# Fitting a minibinder to a nitroreductase surface

A phenylalanine sits near the start of a helix in the nitroreductase family protein from Sessilibacter corallicola, with two aspartates just before it and two lysines about two turns beyond. This mix of oily and charged side chains, together with nearby loops, is the target for a 65-residue minibinder. Every structure here, and every gain, loss or lack of change, is estimated by computation rather than measured.

Target sequence: MAKHTIEVINKLLTHGLLAPSSFNLQHWRFHVVENPEKVSHLFSECDWKTTSVQAPPESAIIISGDYSAWENAPEYAKHLDPDFQALSLKKATAVYGTNHRTQLDEAARSCGFFLTNIIFSALEDNIGVSVASPNNLAAIISELNLNEATVPLCCVYLYSDATAELSMPLNPSHLDTMLANDQW

Starting binder sequence: MEWFKKLSKEEKRAAVRRASALFDKMLAQGLTYSDLTPEEKLLNQLIVAVEFERGQIPKLMEEPQ

Computed backbone of the complex, before any changes:
Amino acid sequence: MAKHTIEVINKLLTHGLLAPSSFNLQHWRFHVVENPEKVSHLFSECDWKTTSVQAPPESAIIISGDYSAWENAPEYAKHLDPDFQALSLKKATAVYGTNHRTQLDEAARSCGFFLTNIIFSALEDNIGVSVASPNNLAAIISELNLNEATVPLCCVYLYSDATAELSMPLNPSHLDTMLANDQW
Amino acid sequence: MEWFKKLSKEEKRAAVRRASALFDKMLAQGLTYSDLTPEEKLLNQLIVAVEFERGQIPKLMEEPQ
């Protein structure tokens, strides 16, 4: 049995839902994996491999991006006054309506915000976290019965405590090497 | 947007409608921010606001529940 109850996982997801998204489109879709055999299988299909010195993850959250979410802009704007709702729909249509690049970029960006909120929530509760990119998209899509507009983006693995995760040395860039000095 | 928050309900609706009309003009004429008058730049804040949502970062360990 995973140490993390569904109540704990639901707390993480609830904090994820507070993330910003373009036009409040909330592009993220998520699936919780708690069955040990399925967690182990998912783990083997991603970049991470279990080693003899690591505890396996107890559970996982598969985060997928729905790049067609903009088509539901009216639903996501229902909380706005009617004039704002109309402006929101008009602008969302102009931005996304004919631009697949933008649809994909915004879905991935929004899912990144969702993911980051989950990571912060987990760290506050001393839950070990690792993030991996899926290797076998076709297997994940089939297993989850995802529609054609929903793409698996990352797998979030949860561990019994924050020190269980394999650590690679962190080497962040210096800020001055990352700053743009262009006039524009 | 303090200028918008201070407006009456009817004034807010009028401002949003003007922002919507400005957006239509910007699309039709290919206008960018630098092409806008000072008044239009103010209305553009409403156009930007419908796209941007700040969100909230979870905060658990420093506050009593």

The starting binder cannot be placed on the target with confidence. Each variant is built from, and compared with, the best design so far, called the working design. Swaps always refer to the binder.

## Helices 3 and 4 and the loop between them

What happens with R54T, in the binder's helix 4? The variant is a better predicted binder and becomes the working design. The model now settles on a pose, with T54 resting against the target's P20. A short, uncharged threonine may suit the proline ring better than a long, charged arginine, though without a reliable earlier pose this is tentative.

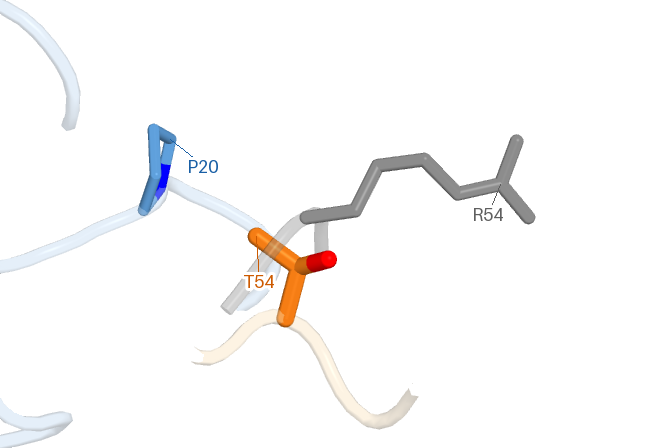
R54T is shown near the target's P20, with the old binder laid onto the new pose, the old side chain gray, the new one orange and target residues blue. Only one of the repeated predictions is pictured each time, with dashes for its possible hydrogen bonds; the description keeps to bonds found in a majority of the models.

How does V50H, in helix 3, fare? Computed binding goes down sharply, and the swap is dropped. The binder's V50 nestles among the target's F84, L87, S88 and K91, whereas the histidine variant has no dependable placement. A larger, more polar ring probably fits poorly in this mostly oily niche.

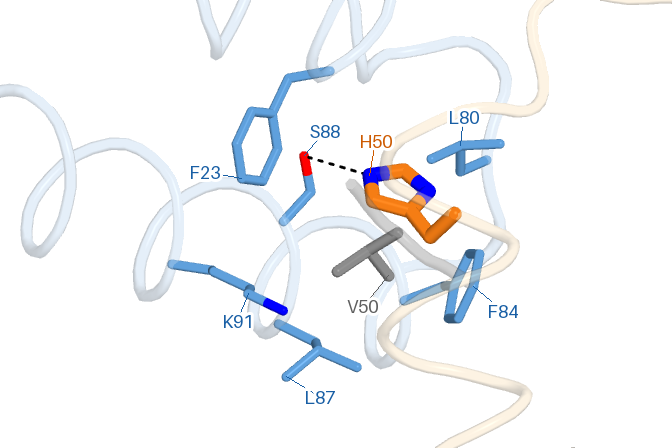
V50H is shown with the target's F84, L87, S88 and K91.

What does F52Y do in the loop after helix 3? It is predicted to be beneficial and joins the working design. The binder's F52 has no consistent partner, but Y52 lies against the target's S21 and S22 and hydrogen bonds to its E106. The added hydroxyl seems to anchor the ring in polar surroundings, outweighing some lost packing between the binder's E51 and the target's K91.

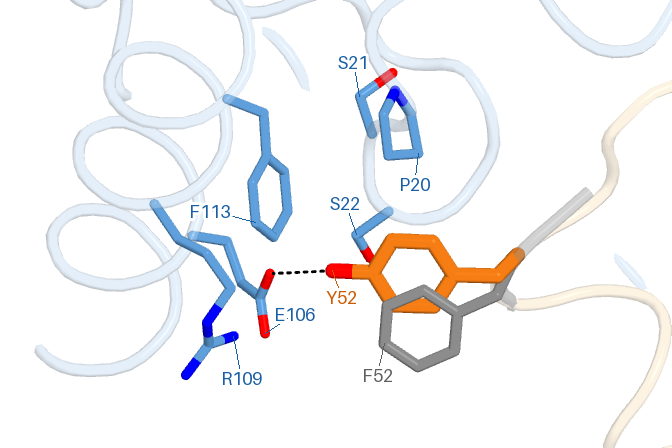
F52Y is shown with the target's S21, S22 and E106.

What follows from pairing I47N and V48K in helix 3? The result is a large predicted loss, and neither is kept. The binder's I47 lies against the target's L87 and K91, and its backbone hydrogen bonds to that lysine, while V48 only grazes it. After the swaps, the pose is uncertain. Lost hydrophobic contact at 47 or a new positive charge near the target's K91 could be responsible, and the pair does not tell them apart.

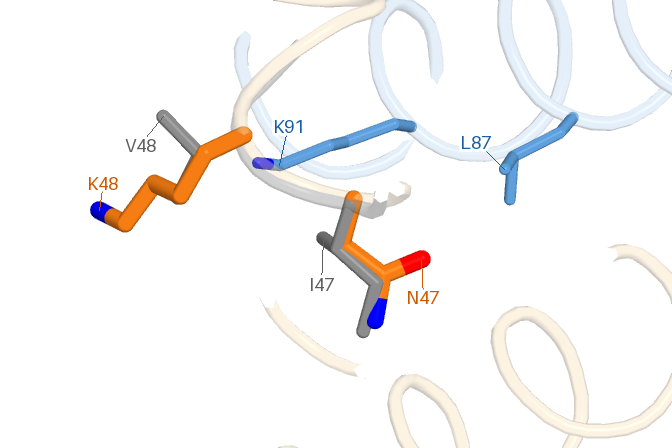
I47N and V48K are shown with the target's L87 and K91.

And I47R on its own? This variant is expected to be a much weaker binder, so isoleucine stays. The contacts with the target's L87 and K91 give way to a model with no reliable pose. Both replacements tried here are polar, which suggests that the position needs a hydrophobic side chain against the leucine and the lysine's carbon chain.

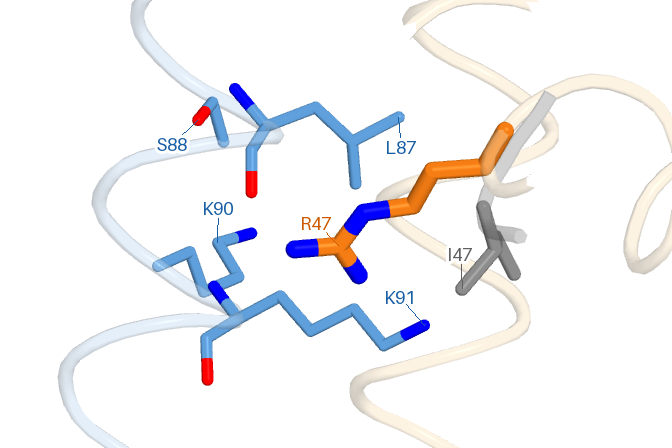
I47R, laid onto the earlier design's pose, is shown with the target's L87 and K91.

How do V50L in helix 3 and Y52F in the loop behave together? They are predicted to be strongly deleterious and are discarded. Y52F removes the hydroxyl that bonds to the target's E106, V50L enlarges the side chain beside the target's F84 and L87, and the binder loses its defined placement. The earlier working design with F52 does hold a pose and differs from this variant only at 50, so leucine appears to be a poor fit despite being hydrophobic.

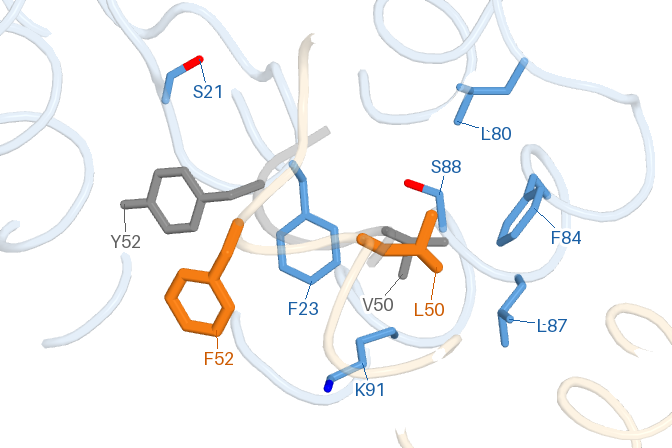
V50L and Y52F are shown with the target's S21, F84, L87 and K91.

## Along helix 2

What is the effect of reversing a charge with R13E? The variant is a poorer predicted binder, and arginine is retained. The binder's R13 forms a salt bridge with the target's D81, whereas E13 sits close to the target's D83. Trading attraction for repulsion at this acidic patch is the likely cost.

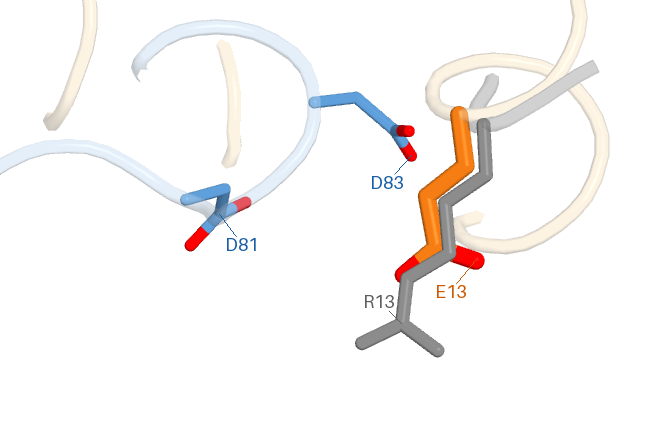
R13E is shown with the target's D81 and D83.

What about R13Q combined with L27A, at the other end of the same helix? Computed binding falls steeply, and both swaps are left behind. Glutamine cannot form the salt bridge to the target's D81, and alanine shortens a side chain that just brushes the target's A94. No trustworthy pose remains. The loss exceeds that from reversing the charge at 13, so L27A may contribute, perhaps through the binder's own fold, but it is not tested alone.

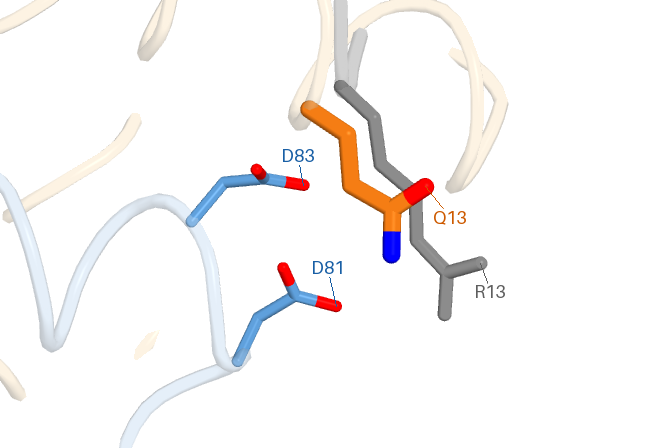
R13Q, laid onto the earlier design's pose, is shown with the target's D81 and D83.

How does the binder respond to F23D, in helix 2? The predicted loss is large, and the working design is unchanged. The binder's F23 lies across the target's K90, K91 and A94, and with aspartate the model finds no convincing arrangement. An acid might look like a natural partner for two lysines, but their long carbon chains also offer a hydrophobic surface, which the ring probably covers far better.

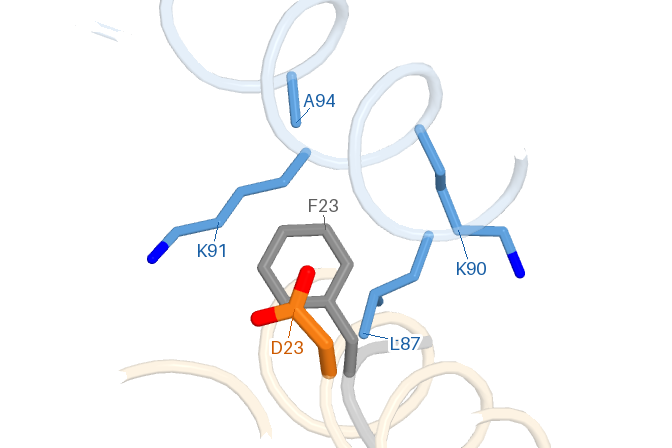
F23D, laid onto the earlier design's pose, is shown with the target's K90, K91 and A94.

## Helix 3 and the adjoining loop

What comes of L42E in helix 3 together with E53G in the loop? The variant is a much better predicted binder, and both swaps enter the working design. Neither position touches the target consistently, before or after, so direct contacts do not explain the gain. Glycine might let the loop bend more easily, or glutamate might suit an exposed part of the helix, but neither swap can be credited alone.

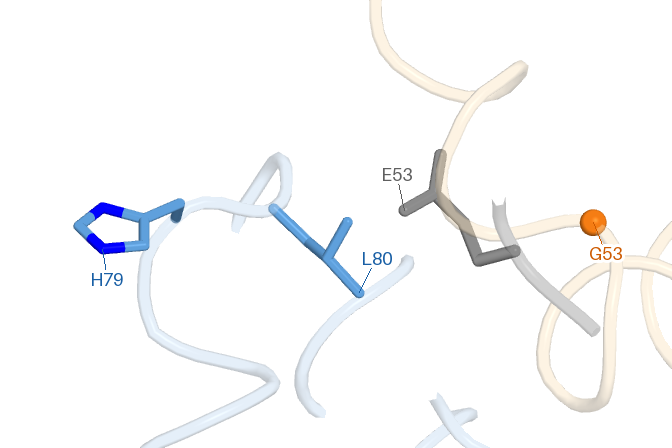
E53G is shown with the target's H79 and L80.

What if leucine goes in at both 50 and 52, as V50L and Y52L? Computed binding goes far down, and the pair is rejected. In the working design, V50 occupies its niche by the target's F84 and L87, while Y52 now touches the target's P20 as well as S21, S22 and E106. The double leucine variant cannot be positioned reliably. Crowding at 50 and a missing ring and hydroxyl at 52 could both play a part.

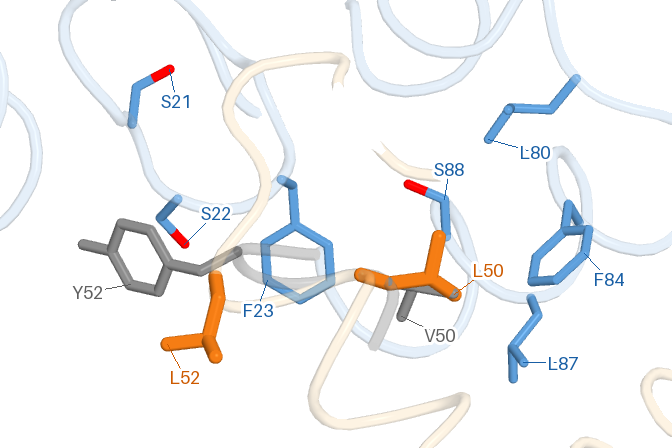
V50L and Y52L are shown with the target's S21, S22, F84 and L87.

How do E51M, at the end of helix 3, and Y52V fare? This is expected to be a far weaker binder and is not carried forward. Like E51, M51 lies against the target's F23 and keeps a hydrogen bond between their backbones. It gives up the salt bridge to the target's K91, while also removing a negative charge near the target's E106. V52 keeps none of the tyrosine's steady contacts, and the backbone bond from the binder's I47 to the target's K91 disappears. With so much changing, the loss cannot be assigned to one swap.

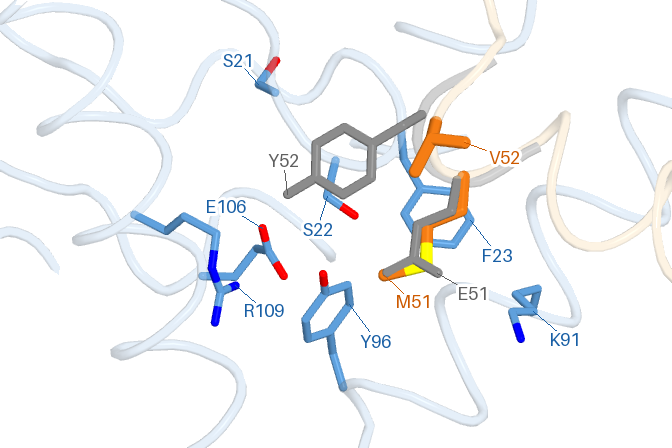
E51M and Y52V are shown with the target's S22, F23, K91 and E106.

What does Y52L do by itself? It is predicted to be strongly deleterious, so tyrosine remains. L52 makes no lasting contact, forfeiting both the packing against the target's P20, S21 and S22 and the hydrogen bond to its E106. Since phenylalanine and valine also find no steady partner here, the position seems to need tyrosine's reach and polar tip together.

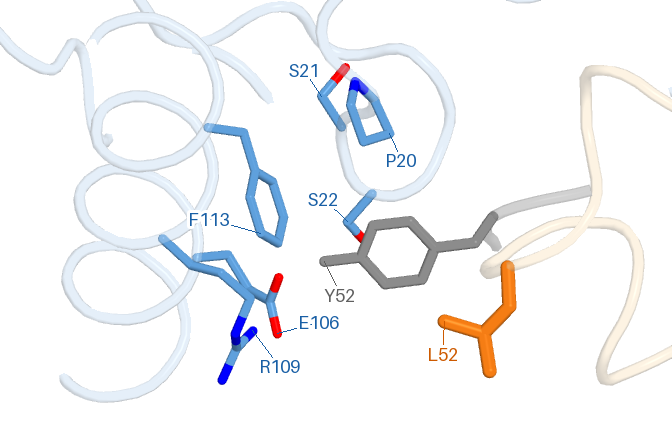
Y52L is shown with the target's P20, S21, S22 and E106.

What happens with V48E and E51D, both in helix 3? The pair is predicted to be neutral, and the working design stands. E48 only skims the target's K91, as valine does. D51 keeps the packing and backbone bond with the target's F23 and adds hydrogen bonds to that residue's backbone and to the target's S22. It loses both the salt bridge to the target's K91 and the unfavorable closeness to its E106. These changes may roughly cancel.

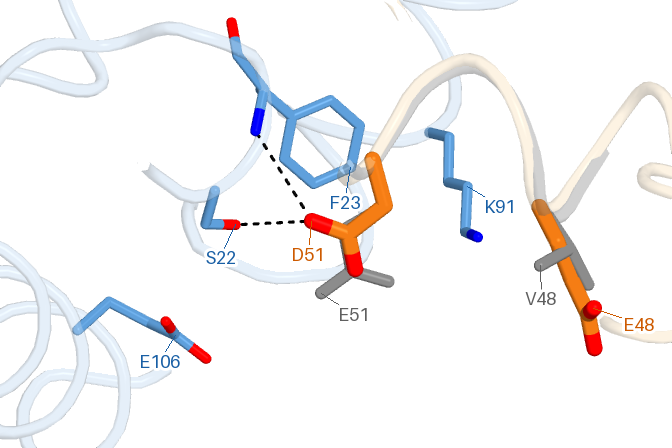
V48E and E51D are shown with the target's S22, F23, K91 and E106.

## The middle of helix 2

What is the effect of D24N? The variant is a much poorer predicted binder and is set aside. The binder's D24 leans on the target's K90 and forms a salt bridge with it, while the asparagine variant has no well-defined pose. The two side chains are nearly the same size, so the negative charge is probably what matters.

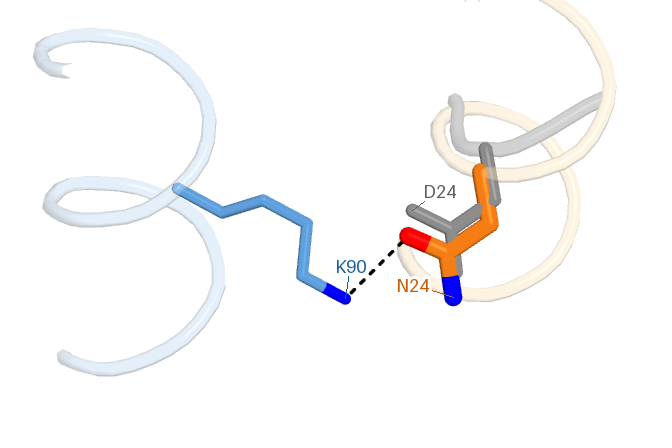
D24N is shown with the target's K90.

And S20A, one turn earlier in the helix? Computed binding is about the same, so serine is kept. The binder's S20 hydrogen bonds to the target's K90, whereas A20 makes only glancing contact with the target's L87 and K90. That bond appears dispensable, perhaps because the binder's D24 already engages the lysine.

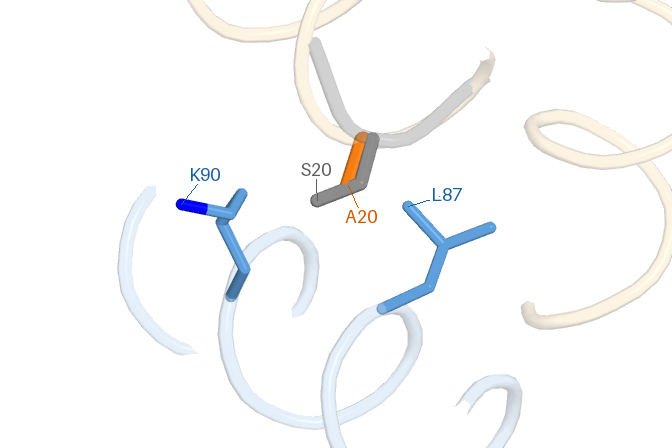
S20A is shown with the target's L87 and K90.

## The whole interface

The best design overall carries R54T, F52Y, L42E and E53G. It is a far better predicted binder than the start, and its interface is modelled with confidence.

Final binder sequence: MEWFKKLSKEEKRAAVRRASALFDKMLAQGLTYSDLTPEEKELNQLIVAVEYGTGQIPKLMEEPQ

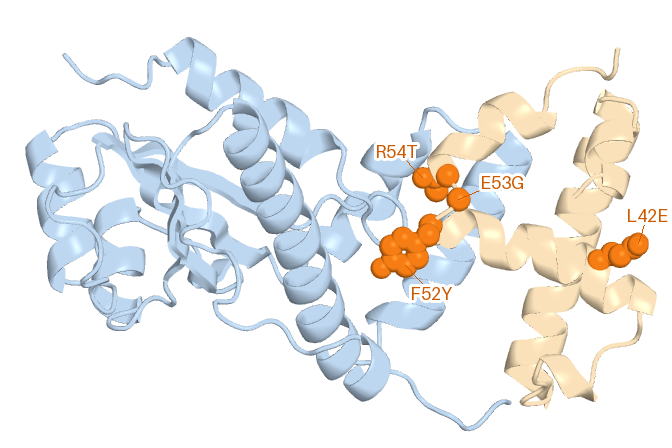
The whole final complex is shown with the target pale blue, the binder pale orange and the side chains that differ from the start as orange spheres.

The predictions favor hydrophobic cover for the target's helix, with a compact valine at binder position 50, isoleucine at 47 and phenylalanine at 23. The binder's F4, V16, L46, I57 and M61 also surround the target's F84, although no variant tests them.

Around this core, they favor complementary charges: the binder's R13 for the target's D81 and D24 for its K90, with an untested salt bridge from the binder's R17 to the target's D83. At the target's loop, they favor tyrosine at binder position 52, reaching to the target's E106, next to a backbone hydrogen bond from position 51 to the target's F23. Binder positions 20, 48 and 51 tolerate some change. T54, E42 and G53 are worth keeping, though none is a steady contact in the final model.

The changes to avoid, on these predictions, are larger side chains at binder position 50, polar ones at 23 or 47, loss of the charge at 13 or 24, and loss of the tyrosine at 52.